User: How can an antibody grip a surface where greasy side chains lie among lysines, an arginine and an aspartate? The target is a DUF4325 domain-containing protein.

Target sequence: MVLVQISNHVGRCYSNEDGKIIKDILKSHLDKGHNITVSFKDIDGVTSSFVNTAFIELLNEYEFDFIKKSIRFVNSTKQINDMIKDRFLFEVNRRKNLIIA

Starting Fv: VH: QVQLVQSGAEVKKPGASVKVSCKASGYTFTFYDMHWVRQAPGQGLEWMGYISPDSGSTKYNEKFKGKATMTSDTSASTAYMELSSLRSDDTAVYYCARGELFDWYFDYWGQGTTVTVSS VL: DIVMTQSPSTLSASVGDRVTITCKASQSINVLLAWYQQKPGKAPKLLISDAKTLQSGVPSRFSGSGSGTEFTLTISSLQPDDFATYFCQQYYDYVTTFGQGTKLEIK

Co-folded model of the target and the binder:
């Protein structure tokens, strides 16, 4: 289990650029088959732009089932966790509907 | 409202097989993993493994590898667990439980299926 | 596997009492611990996730605390409906494990 403390890598969870830094770190670990614990310690909030880039864009390279097995979130809030969950569920459903249609 | 409804109690002889079903409703079946948890009489809870209905992927507690086989039918929103080569110490209540996406605590449980193995 | 050890195994208490149940992990699990209530013949019911997050519909007399290796479930004023068996669960590791249970009995 590898710890990724977001506040060690970005000052704020605001921009796509902040999200890309975190995505690239997660990707390097996922490619090695590591299980990852992501910590929001010292993070008081995130934007949808950050969440989409850091986490949701992993769907471009990994199956959702693999992401679910590989990543845990700690030191978070219900608001942050709900945003991450809702955006994953929305995007997974959107991709399934595009394939079926 | 989320609901998990399991198949009825089973009485089996040693060496037989049993297949327990768990029908889900009130949520998108393929968006959550289905876990199976066993509780032997007078005992605690023991995680057996899960199935991801969207991919058919499974993960087993090593203790139950070769004993349990987990499958699902996404068109019926139903998960299954088959127990093979039953022994008397397989007598237990078997629960299905819905796992949260990233943290595997179980927010909804089936009512349990009692499997009794006796000669 | 991560071993979860609950204490006490059985607790006798009266309506109105404050009760505390302890769960210890064999290694640090951060806050990735849940508490369940189980009544005879019924499935477990989730009370608390992430050590202290109370689930919707759970009475506010239930609370959780702890991090790392030691966790507590507290019932501030015991009600008749609270006599049950309580389990903790760690989900830090993918092989999730439960404590052996604490049976809360009427005195």

Model: It has to cover nonpolar surface while leaving charged groups with partners or access to water. The structures here are computed, and every change in binding is a prediction rather than a measurement. H: and L: mark the antibody's heavy and light chains, target residues have no prefix, and numbering is sequential along each chain. Each design modifies the incumbent, the best so far.

User: What does H:E100D do?

Model: H:E100, in CDR-H3, forms a salt bridge with K85. Shortening it is predicted to be neutral, so the start remains the incumbent. Aspartate keeps the bridge while nearby contacts shift, suggesting that either acid can reach this lysine.

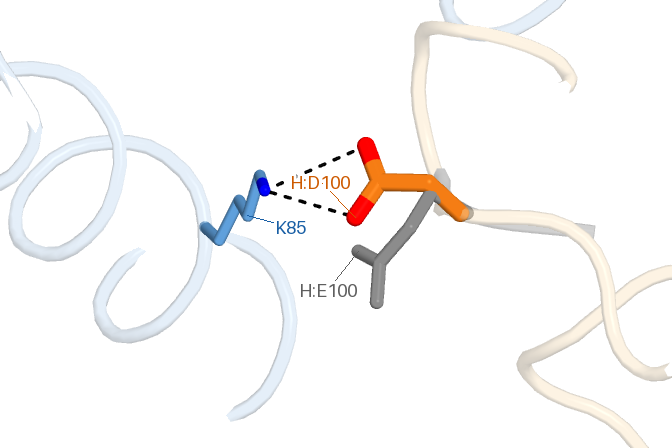
H:E100D beside K85, with the old side chain gray, the new one orange and the target blue. Each close-up shows one of several predicted models, with close polar atoms joined by dashes; some don't hold up in repeat predictions, and the text doesn't count them.

User: And L:Y94N?

Model: L:Y94, in CDR-L3, only grazes R72. Predicted affinity rises, and this design becomes the incumbent. Asparagine hydrogen-bonds to R72, probably because its compact amide fits where the ring offers little.

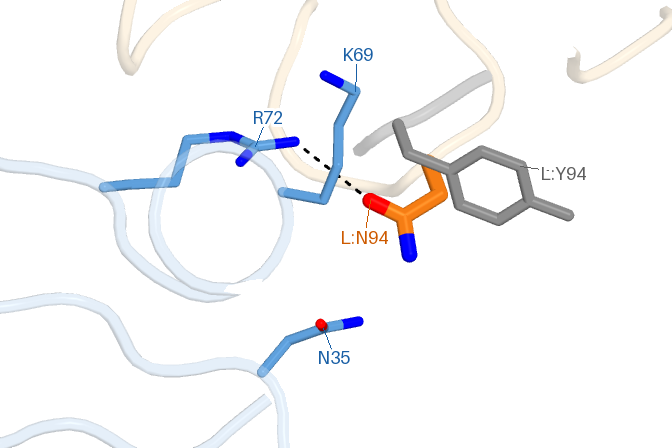
L:Y94N with target N35, K69 and R72.

User: What about H:F102L?

Model: H:F102, in CDR-H3, lies against K68, F73 and F88, and its backbone hydrogen-bonds to R72. Leucine is predicted to bind far worse and is dropped. No reliable pose emerges, but a smaller, branched side chain may underfill the ring's space.

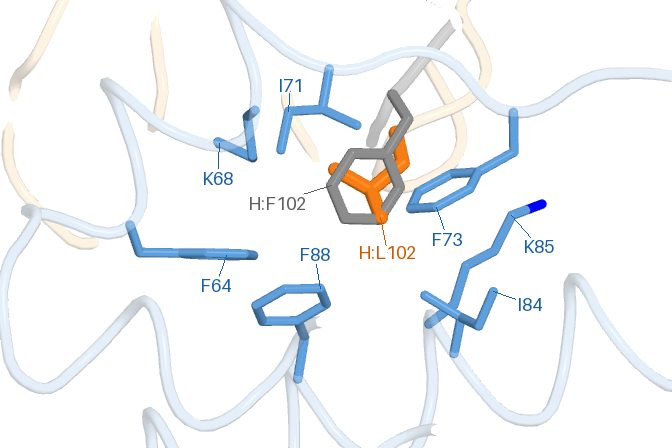
H:F102L among target K68, F73 and F88.

User: How does H:S55Y + L:L32V fare?

Model: H:S55, in CDR-H2, scarcely reaches D65, while L:L32, in CDR-L1, rests on R72 and V74. The modelled interaction gets weaker, so neither is kept. Tyrosine leans on D65, valine only brushes V74, and H:W104 leaves K69. Lost packing may be responsible, though the two effects cannot be separated.

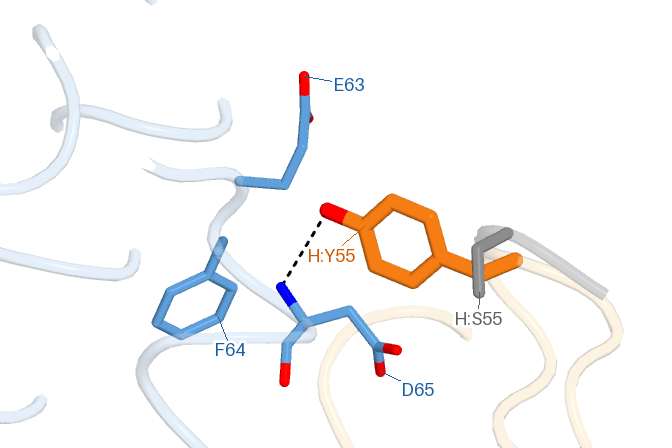
H:S55Y near target E63, F64 and D65.

User: What happens with H:F102Y?

Model: This adds a hydroxyl to the ring that meets K68, F73 and F88. Predicted affinity falls sharply, and the incumbent stands. There is no trustworthy pose, but burying a polar group among nonpolar neighbours is plausibly costly.

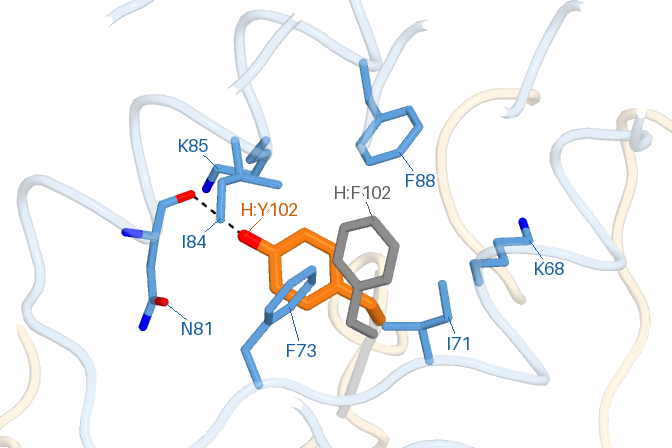
H:F102Y amid target F73, I84 and F88.

User: And H:F31Y + L:L32F?

Model: H:F31, in CDR-H1, touches L89, V92 and N93, with a backbone hydrogen bond to K68; L:L32 covers R72 and V74. The pair is predicted to impair binding and is discarded. Tyrosine keeps L89 and hydrogen-bonds to N93, and L:F32 retains both partners. However, H:Y50 and H:W104 lose K69, so the added bulk may shift the interface.

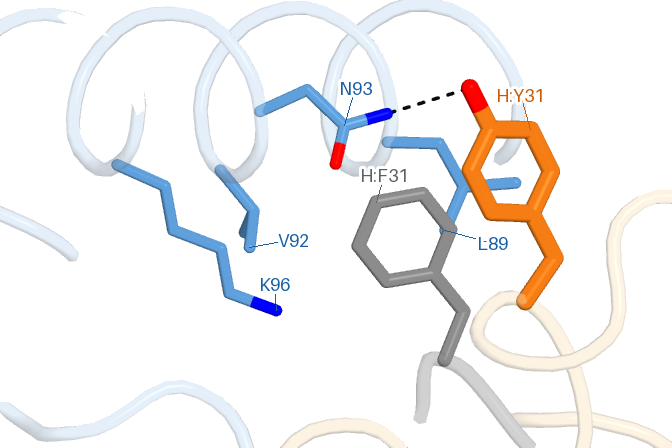
H:F31Y with target L89, V92 and N93.

User: What does H:F102D do?

Model: An acid replaces the ring lying against K68, F73 and F88. It is predicted to be strongly deleterious, so phenylalanine stays. The pose is uncertain, but lost packing and the cost of stripping water from a charge are likely causes.

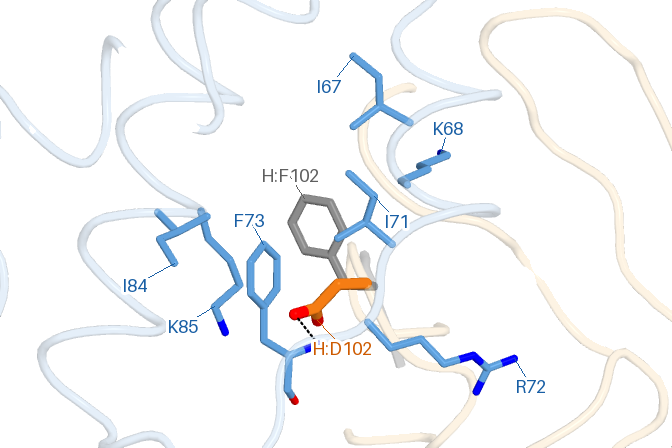
H:F102D among target K68, F73 and I84.

User: How about H:L101Q + H:W104E?

Model: In CDR-H3, H:L101 contacts F64, K68, K85 and L89, and H:W104 lies along K69. The modelled interaction gets much weaker, and both are rejected. Glutamine keeps only K85, while glutamate hardly reaches K69 or R72. This lysine-rich surface seems to reward nonpolar packing, which the lysines' long hydrocarbon stems allow.

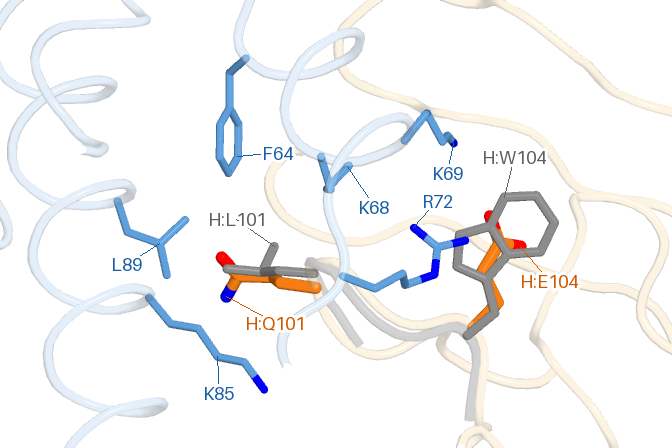
H:L101Q + H:W104E with target F64, K69, K85 and L89.

User: What of H:F31T + H:F102M + L:Y92V?

Model: H:F31 covers L89, V92 and N93; H:F102 meets K68, F73 and F88; and L:Y92, in CDR-L3, touches M1. This design is predicted to bind worse and is set aside. Threonine packs only against L89, and valine nearly loses M1. Methionine preserves the ring's contacts, perhaps by being long, flexible and nonpolar, but its own effect is not isolated.

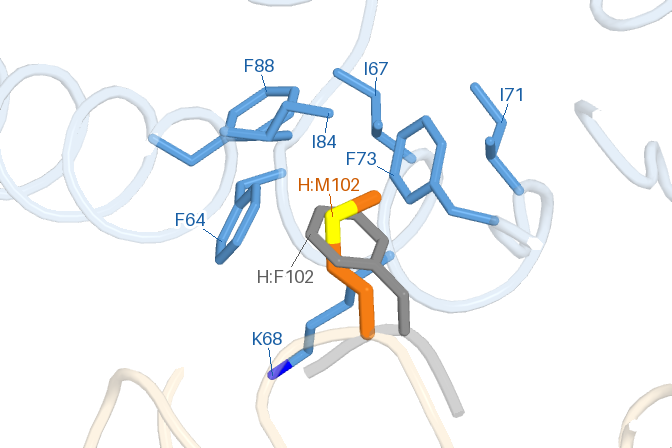
H:F102M amid target K68, F73 and F88.

User: And H:F31V?

Model: This removes the ring that touches L89, V92 and N93. Predicted affinity is about unchanged, leaving the incumbent in place. Valine retains L89 and the backbone bond to K68, so the ring's further reach appears dispensable. H:W104 also loses K69, without evident cost.

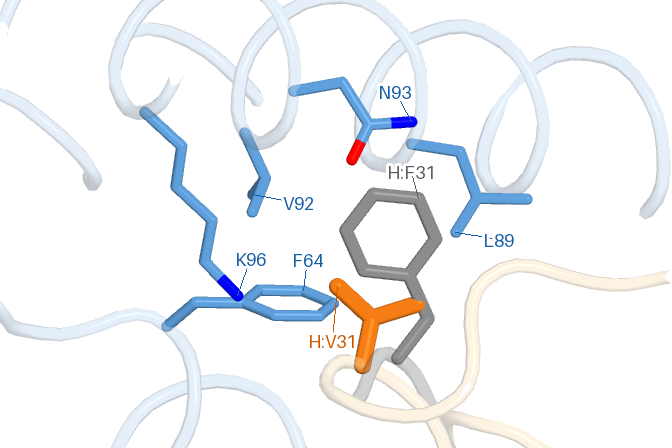
H:F31V near target L89, V92 and N93.

User: What follows from H:S57A + H:F102Y + H:D103S?

Model: H:S57, in CDR-H2, hydrogen-bonds to D65; H:F102 sits against K68, F73 and F88; and neighbouring H:D103 skims R72 and F73. Predicted affinity falls steeply, so none carries forward. Alanine loses the bond, and serine remains marginal. Tyrosine hydrogen-bonds to the I84 and K85 backbones but gives up K68 and the R72 bond, suggesting that satisfying its hydroxyl displaces the ring.

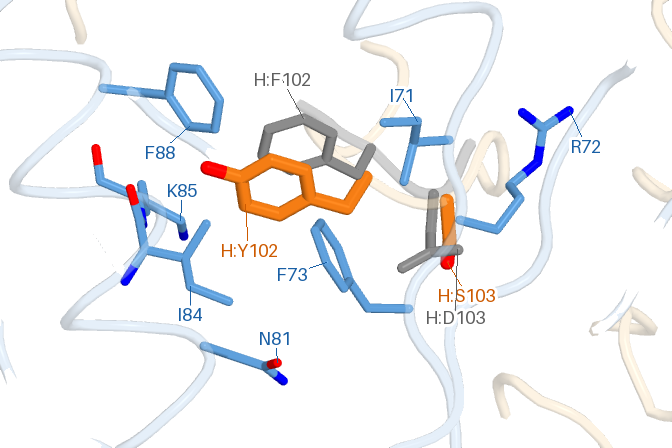
H:F102Y + H:D103S with target R72, F73, I84 and K85.

User: And H:S55T + H:F102Y + L:Y91A?

Model: H:S55 grazes D65, H:F102 contacts K68, F73 and F88, and the backbone of L:Y91, in CDR-L3, bonds to R72. The combination is predicted to bind far worse and is dropped. No dependable pose results. H:F102Y could account for the loss, given its effect alone, so little can be said of its companions.

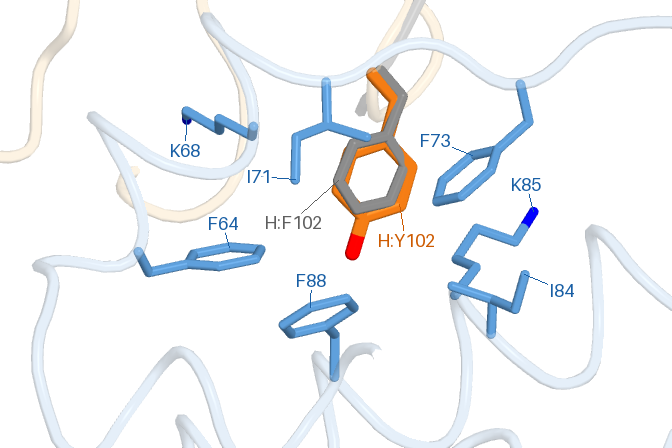
H:F102Y among target K68, F73 and F88.

User: What does H:S52R do?

Model: H:S52, in CDR-H2, hydrogen-bonds to D65 and K69. Arginine is predicted to impair binding severely, so serine stays. Its placement is unresolved, but a long cation would probably crowd this spot and repel K68 and K69.

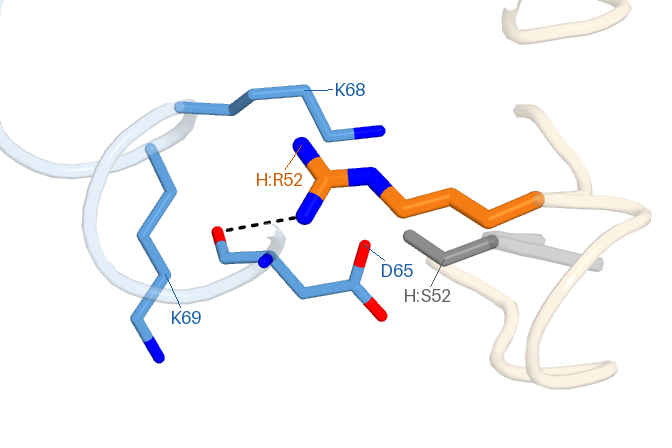
H:S52R beside target D65, K68 and K69.

User: How about L:L32I?

Model: L:L32 rests on R72 and V74. The modelled interaction holds roughly steady, and the incumbent stays. Isoleucine keeps both contacts, as its similar size and greasiness would suggest.

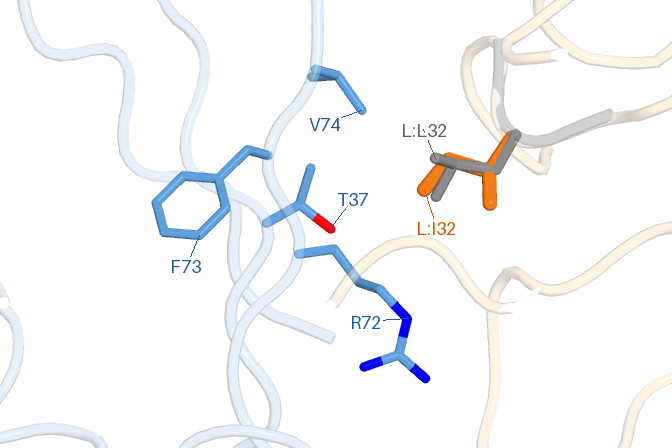
L:L32I with target R72 and V74.

User: What about H:D103N + L:N30I + L:Y91S?

Model: H:D103 skims R72 and F73, L:N30 in CDR-L1 touches V74, and L:Y91 bonds to R72 through its backbone. Together the substitutions are predicted to be beneficial, giving a new incumbent. Asparagine hydrogen-bonds to the F73 backbone, isoleucine settles against T37, and serine keeps the R72 bond, although H:L101 loses F64. Unlike a carboxylate, an amide can donate a hydrogen bond, which may help, but the credit belongs to the group.

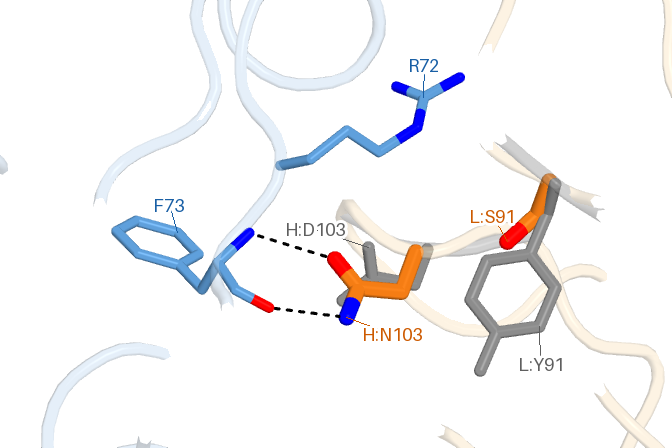
H:D103N + L:Y91S near target R72 and F73.

User: And H:S55T + L:S91Y?

Model: H:S55 scarcely reaches D65, and L:S91 makes the backbone bond to R72. This design is predicted to bind better and becomes the incumbent. Threonine hydrogen-bonds to D65 and the restored tyrosine keeps the R72 bond, while H:F31 loses its bond to K68. Threonine's branching may orient its hydroxyl, though either substitution could supply the gain.

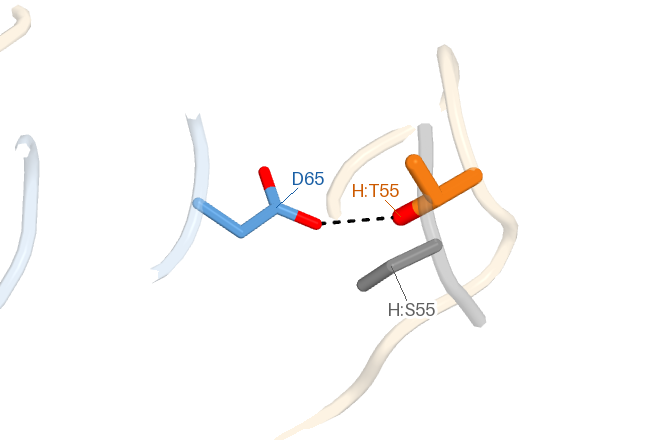
H:S55T beside target D65.

User: Which design ranks highest overall?

Model: The incumbent, carrying H:S55T + H:D103N + L:N30I + L:Y94N. It is predicted to bind far better than the start, with a confidently modelled interface.

Its sequence: VH: QVQLVQSGAEVKKPGASVKVSCKASGYTFTFYDMHWVRQAPGQGLEWMGYISPDTGSTKYNEKFKGKATMTSDTSASTAYMELSSLRSDDTAVYYCARGELFNWYFDYWGQGTTVTVSS VL: DIVMTQSPSTLSASVGDRVTITCKASQSIIVLLAWYQQKPGKAPKLLISDAKTLQSGVPSRFSGSGSGTEFTLTISSLQPDDFATYFCQQYYDNVTTFGQGTKLEIK

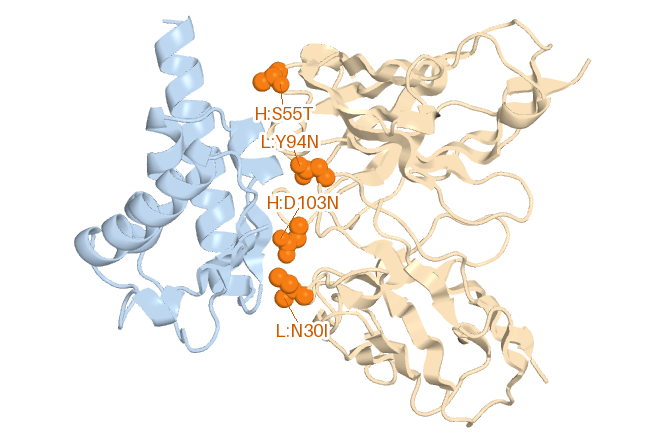
The final complex, with the target pale blue, the binder pale orange and side chains that differ from the start as orange spheres.

User: What does this target want from a binder?

Model: The predictions favor a nonpolar CDR-H3 centre: phenylalanine at H:102 among I67, K68, I71, F73, I84 and F88, flanked by H:L101 and H:W104. Around it they favor compact hydrogen-bonding side chains, with H:S52 facing D65 and L:N94 facing R72. H:T55 and H:N103 fit that pattern, and L:I30 adds packing on T37, though these three gain only in combinations.

There is latitude for either acid at H:100 opposite K85, phenylalanine or valine at H:31 against L89, and leucine or isoleucine at L:32 against V74. The predictions argue against leucine, tyrosine or aspartate at H:102, arginine at H:52, and making H:101 and H:104 polar together.